# Tuning a minibinder against a bacterial guanylate cyclase domain protein

The starting design is a helical minibinder of 78 residues that lays its first helix across the target, a bacterial guanylate cyclase domain-containing protein. Its second and fourth helices add further contacts.

Target sequence: MLTKEQDKEIRLIVNNSLNKAERHWSNGGILLAKSEGISMESFNKSLDSEPSKIPGHSIVQDEETVIDEFVAFVADMRNSTQHLMCELSSKRAKASRLQRVYYETSALLPAIAKTVNFEGGNVTEYLGDGILALFRFNPNNPSESIYAAHDAAINVIGDTRNIVNEILRERYLLPDIDIGVGLAHSKTLVTLVGLEGEKHPKAFGECIFRATKLSGGKNEILADENVKNK

Starting binder: SERSPEEIFFKRVFTSLLHEAVELGPEALARLYIALSELKREGVEPSSPNIFEKMVKMYARVLGISEEEARRRVSRYR

On helix 1, the binder's L18 and V22 meet a largely hydrophobic surface that includes target W25, L98, V101 and Y102. Helix 2 rests near target L88 and K94, while arginines on helix 4 pair with target E41, D48 and E125.

All structures and outcomes here come from a model's predictions of the interface, and none was measured. Each mutant is made from the best design so far and compared with it, and mutations are always in the binder.

## 1. I8Y and T15Y

The calculation strongly disfavors I8Y with T15Y, so the starting design stays. On helix 1, T15 sits against target T105, G128 and D129. Tyrosine reaches further, to target M77, L84 and V101, and hydrogen bonds to the backbone of target S80. The binder's Y8 settles against target T212, but its R12 loses a salt bridge to target D76. The rings may be too bulky despite their added contacts, though neither is tested alone.

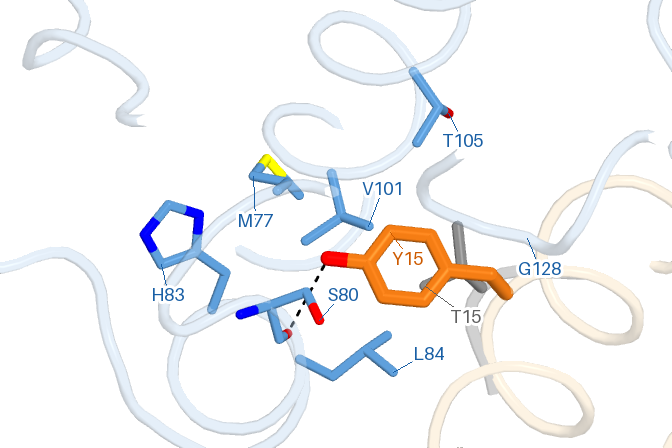
T15Y near target M77, S80, L84 and V101, with the old side chain in gray, the new one in orange and target residues in blue. Throughout, dashed lines are the polar contacts of just the one model drawn; the description keeps to bonds found in a majority of the models.

## 2. T15I, G25S and R73K

Together, T15I, G25S and R73K are favored, and all three are carried forward. I15 keeps the neighbors threonine had and adds target L84 and V101. Isoleucine is branched like threonine but wholly nonpolar, which plausibly suits those hydrophobic residues. In the binder's loop, S25 only grazes the target, while K73 on helix 4 preserves the salt bridge to target E41. Position 15 offers the clearest explanation, but the gain belongs to the set.

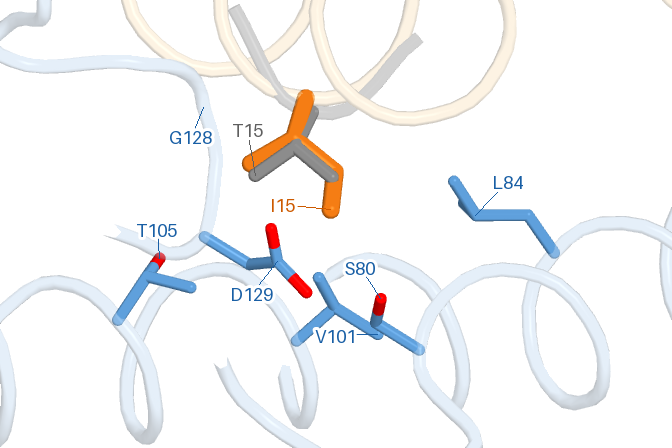
T15I among target L84, V101, T105, G128 and D129.

## 3. L24A and K40E

L24A with K40E is favored by the calculation and becomes the best design so far. On helix 2, K40 lay against target L88 and S89. Glutamate stays beside L88 and forms a salt bridge with target K94, which also gains a hydrogen bond from binder S37. An acid may complement this lysine better than another base does. Binder position 24 hardly meets the target before or after, so its share is unclear.

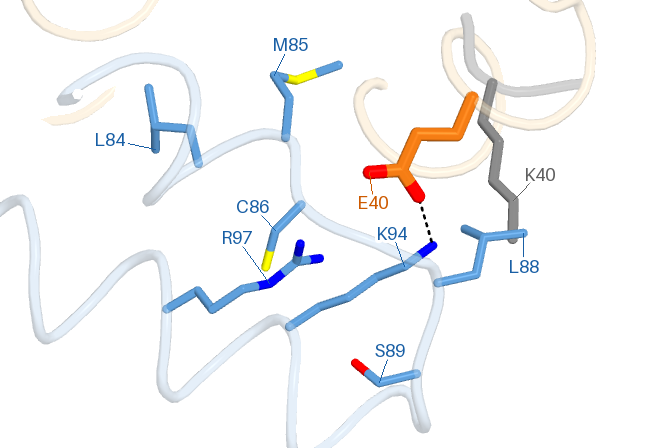
K40E beside target L88, S89 and K94.

## 4. I15S, P26H and Y33E

The combination of I15S, P26H and Y33E is disfavored and is dropped. Serine remains near target G128 and D129 but no longer reaches L84 or V101. On helix 2, H26 adds hydrogen bonds to the target backbone at W25, S26 and G28, while E33 leaves target K91 and K94 for L98. Lost hydrophobic packing and a charge placed beside leucine could outweigh the new bonds.

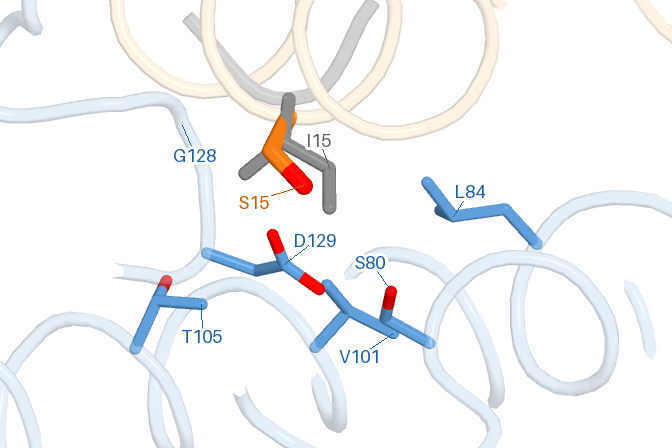
I15S with target L84, V101, G128 and D129.

## 5. I15F, A24R and Y77F

I15F, A24R and Y77F make a mutant that the calculation disfavors, and none is kept. F15 picks up target M77, S80 and T105 but loses L84. The binder's R24 finds no lasting partner, and its F77 lies on target L127 as tyrosine did. The binder also shifts, breaking the salt bridges from its K11 to target D76 and from its R76 to target E125. Making room for a ring at position 15 may be what displaces it.

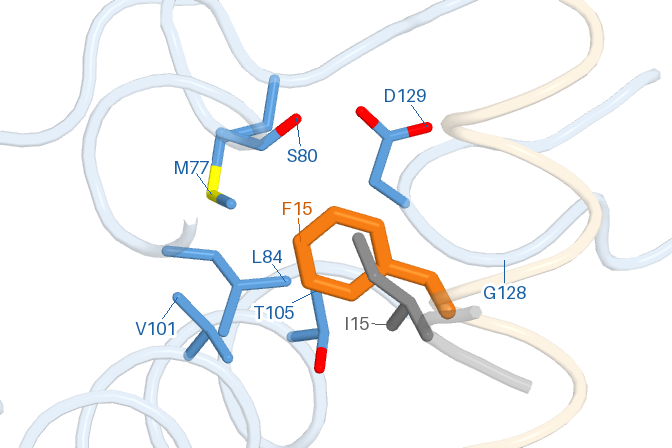
I15F among target M77, S80, L84, V101 and T105.

## 6. L18W, H19F and V22N

Introducing L18W, H19F and V22N is strongly disfavored, so the original residues stay. All three originals touch target Y102, with L18 also against target L98 and V101, H19 hydrogen bonded to target T105, and V22 against target H24 and W25. The mutant cannot be placed reliably, so its contacts are unknown. Added bulk, the loss of histidine's polar ring or the replacement of a nonpolar valine could each contribute.

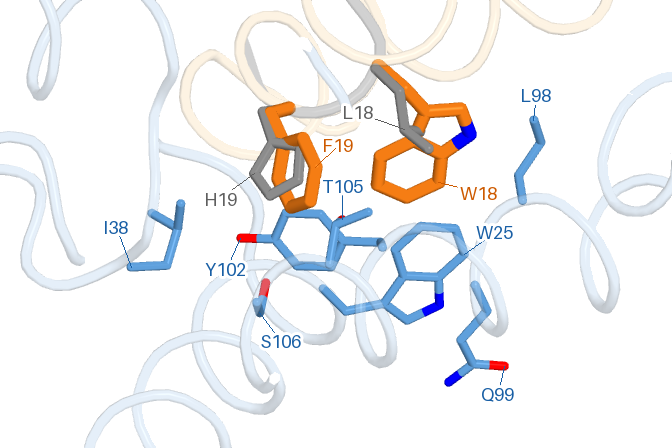
L18W and H19F, overlaid on the earlier design's pose, near target L98, Y102 and T105.

## 7. F9L

F9L alone is favored and joins the best design so far. Neither phenylalanine nor leucine makes a consistent target contact from this spot on helix 1. Nearby, binder F10 gains packing against target T81, binder F14 against target L98, and binder I15 against target T105, while hydrogen bonds to target Y102 and K94 disappear. The helix may seat a little differently, but no direct contact explains the result.

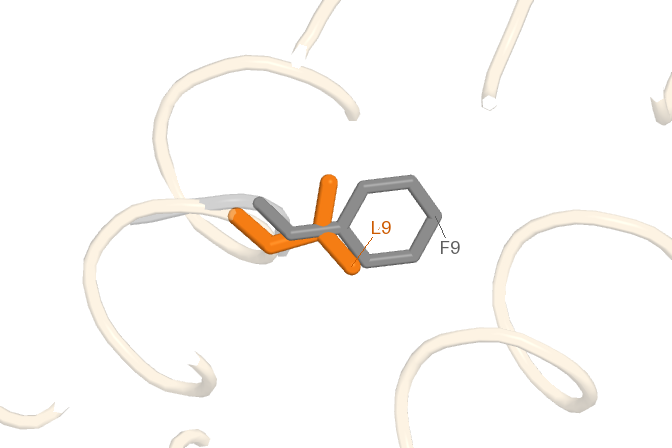
F9L, with no target residue close enough to be drawn.

## 8. R76F

The single mutation R76F is strongly disfavored, and arginine is retained. From helix 4, R76 lies against target N44 and forms salt bridges with D48 and E125. Phenylalanine touches target E125 but has no charge to offer it. Since nothing else is mutated, this is good evidence that the acidic patch prefers a positive partner in the model.

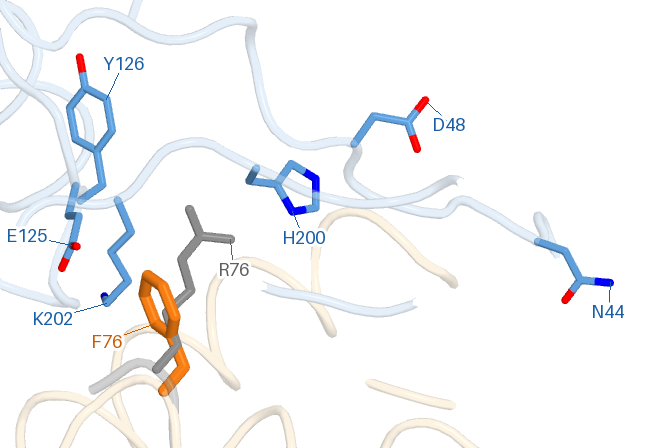
R76F facing target N44, D48 and E125.

## 9. V13A and E20R

The calculation is essentially indifferent to V13A with E20R, and the pair is not adopted. Binder position 13 has no regular target partner in either form. Further along helix 1, E20 sits close to the like-charged target E41, whereas R20 merely brushes target F43. Any relief from repulsion may be offset, since binder K73 loses its salt bridge to target E41 and binder H19 leaves target M40.

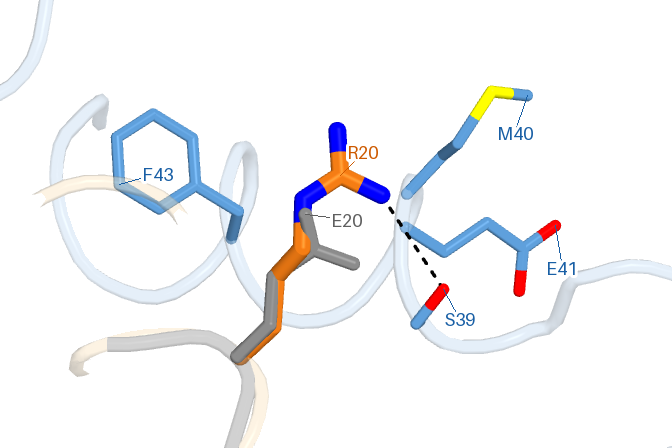
E20R near target S39, M40, E41 and F43.

## 10. R12I and E23I

Pairing R12I with E23I is strongly disfavored, and both are discarded. I12 still lies on target L127 but cannot make arginine's hydrogen bond to target T212. I23 adds packing against target G37 and I38 while giving up the hydrogen bond to S39. Binder S16 also loses its bond to the backbone of target G128. Nonpolar contact seems a poor substitute for these polar links along helix 1.

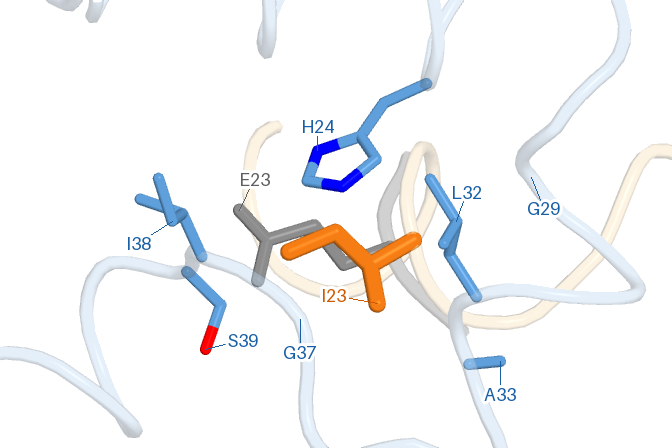
E23I beside target H24, G37, I38 and S39.

## 11. V22S

On its own, V22S is strongly disfavored by the calculation, so valine stays. Near the end of helix 1, V22 nestles against the rings of target H24, W25 and Y102, and its backbone hydrogen bonds to that of target G29. Serine keeps only Y102, to which it adds a hydrogen bond. That bond apparently cannot replace nonpolar packing in this aromatic cluster and the accompanying backbone link.

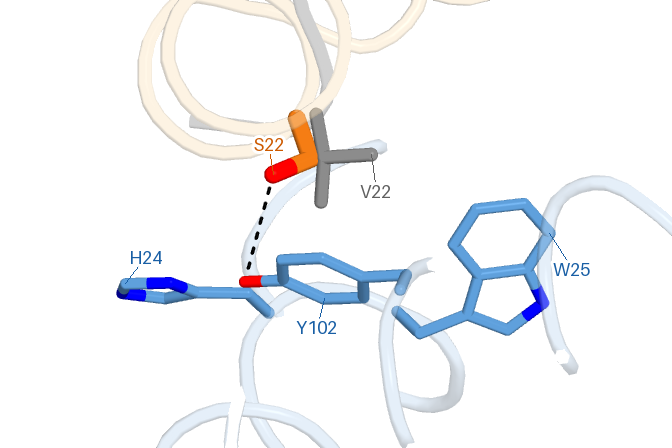
V22S against target H24, W25 and Y102.

## 12. R12Y, H19K and Y33I

R12Y, H19K and Y33I are strongly disfavored as a group and go no further. H19 fitted among target M40, Y102, T105 and S106, hydrogen bonding to T105, but lysine retains only Y102. Y12 exchanges a hydrogen bond to target T212 for one to D76, and I33 keeps target K91 and K94 while adding A95. The loss of histidine's fit is a likely cause, though it is not isolated.

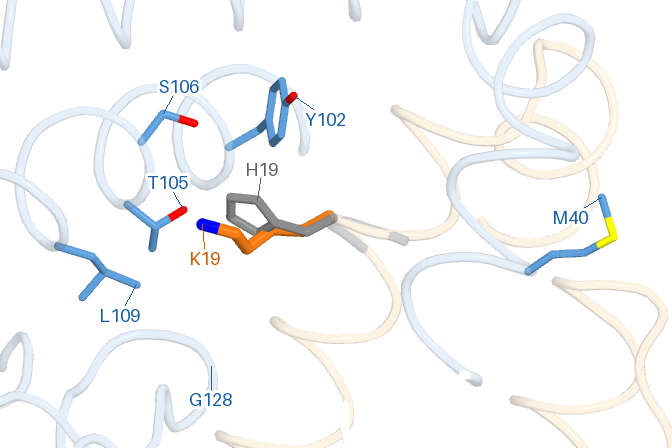
H19K among target M40, Y102, T105 and S106.

## 13. H19M, V22A and E23H

The mutant carrying H19M, V22A and E23H is strongly disfavored, leaving the best design so far unchanged. M19 still touches target Y102 and T105, but without the hydrogen bond. The smaller A22 loses target H24 and the backbone link to G29, and H23 lies against target S39 without bonding to it. Several losses on one stretch of helix probably add up.

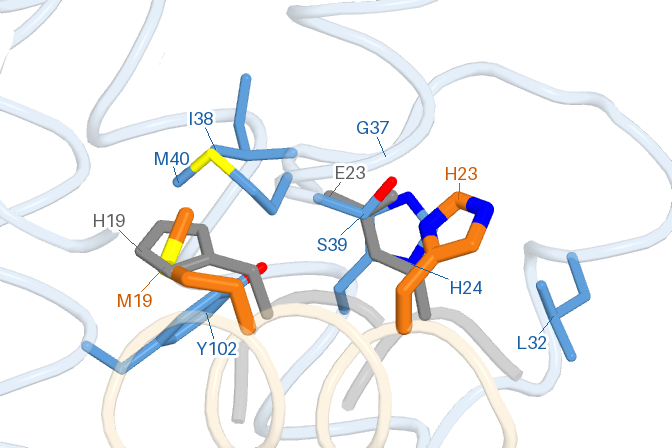
E23H and H19M near target H24, I38, S39 and Y102.

## 14. R12E, V22L and K73G

With R12E, V22L and K73G, the design is strongly disfavored and is set aside. Its placement is too uncertain to read new contacts from, so explanations are tentative. E12 reverses a charge near target L127 and T212, L22 may crowd the target's aromatic cluster, and G73 removes the side chain that paired with target E41. Glycine could also loosen helix 4.

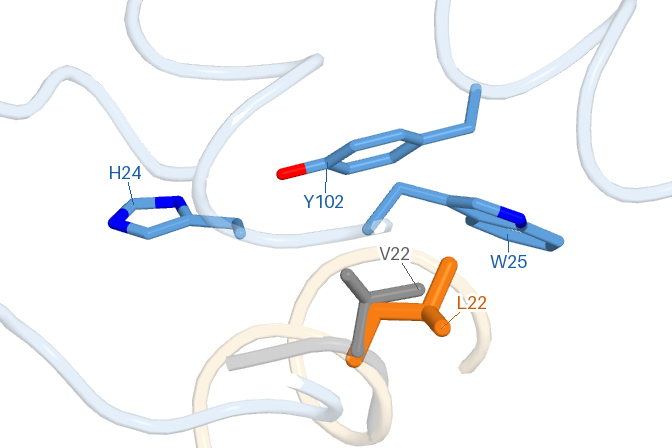
V22L, overlaid on the earlier design's pose, with target H24, W25 and Y102.

## 15. S37W and R76Y

For S37W plus R76Y, the calculation is strongly unfavorable, and neither is kept. On helix 2, S37 only skimmed target K94, and tryptophan finds no stable contact. Y76 rests on target H200, abandoning the salt bridges to target D48 and E125. This echoes R76F and suggests that a ring cannot stand in for the charge, although W37 may contribute too.

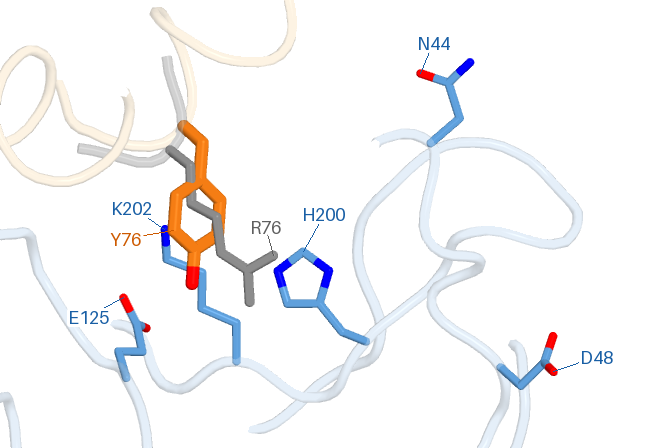
R76Y near target D48, E125 and H200.

## 16. F14W and I15Y

F14W combined with I15Y is strongly disfavored and is not carried forward. W14 keeps target L84 but loses L98. As in the first mutant, Y15 reaches target M77 and bonds to the backbone of S80. Meanwhile, binder F10, S16 and L18 lose their respective contacts with target M85, G128 and L98. The larger side chains may fit locally at the expense of the rest of helix 1.

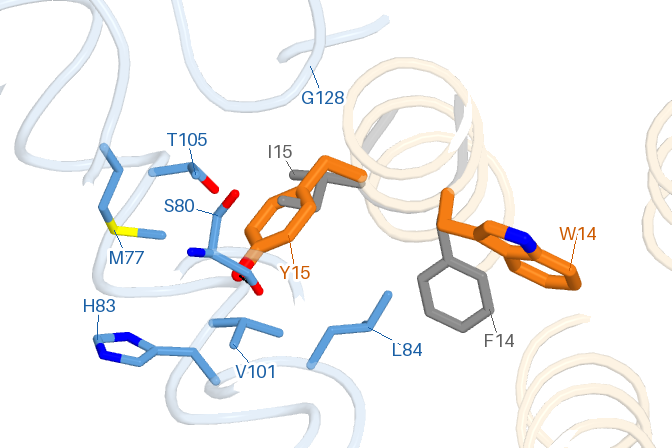
I15Y and F14W among target M77, S80, L84 and V101.

## The final design

The best design overall is mutant 7, which carries F9L, T15I, L24A, G25S, K40E and R73K. The calculation strongly favors it over the start and predicts its interface with confidence.

Final binder: SERSPEEILFKRVFISLLHEAVEASPEALARLYIALSELEREGVEPSSPNIFEKMVKMYARVLGISEEEARRKVSRYR

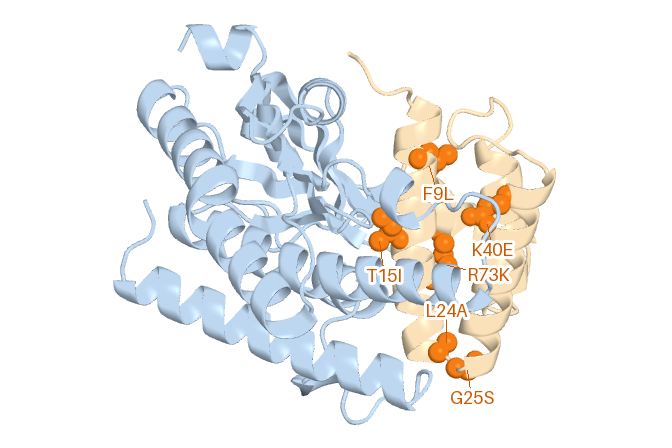
The whole final complex, with the target in pale blue, the binder in pale orange and side chains that differ from the start as orange spheres.

## What this target wants from a binder

The predictions favor a closely fitted helix 1. The firmest evidence is at binder position 22, where valine against target H24, W25 and Y102 does far better than serine. At position 15, a medium, branched hydrophobic residue appears to suit target L84 and V101, as every mutant with serine or an aromatic ring there is disfavored. Binder F14 and L18 extend this nonpolar face, and leucine is preferred to phenylalanine at position 9, apparently indirectly.

Around that face, the predictions favor matched polar partners. The binder's R12, H19 and E23 hydrogen bond to target T212, T105 and S39 respectively, and mutants replacing them fare poorly, though always with other mutations present. Binder position 76 calls for a positive side chain facing target D48 and E125, and an acid at position 40, opposite target K94, is part of a favored pair of mutations.

The changes to avoid, according to the model, are aromatic rings at positions 15 and 76, a small polar residue at 22, and combinations that strip helix 1 of its hydrogen bonds. Extra contacts at one position are no sign of better predicted binding when neighboring residues lose theirs.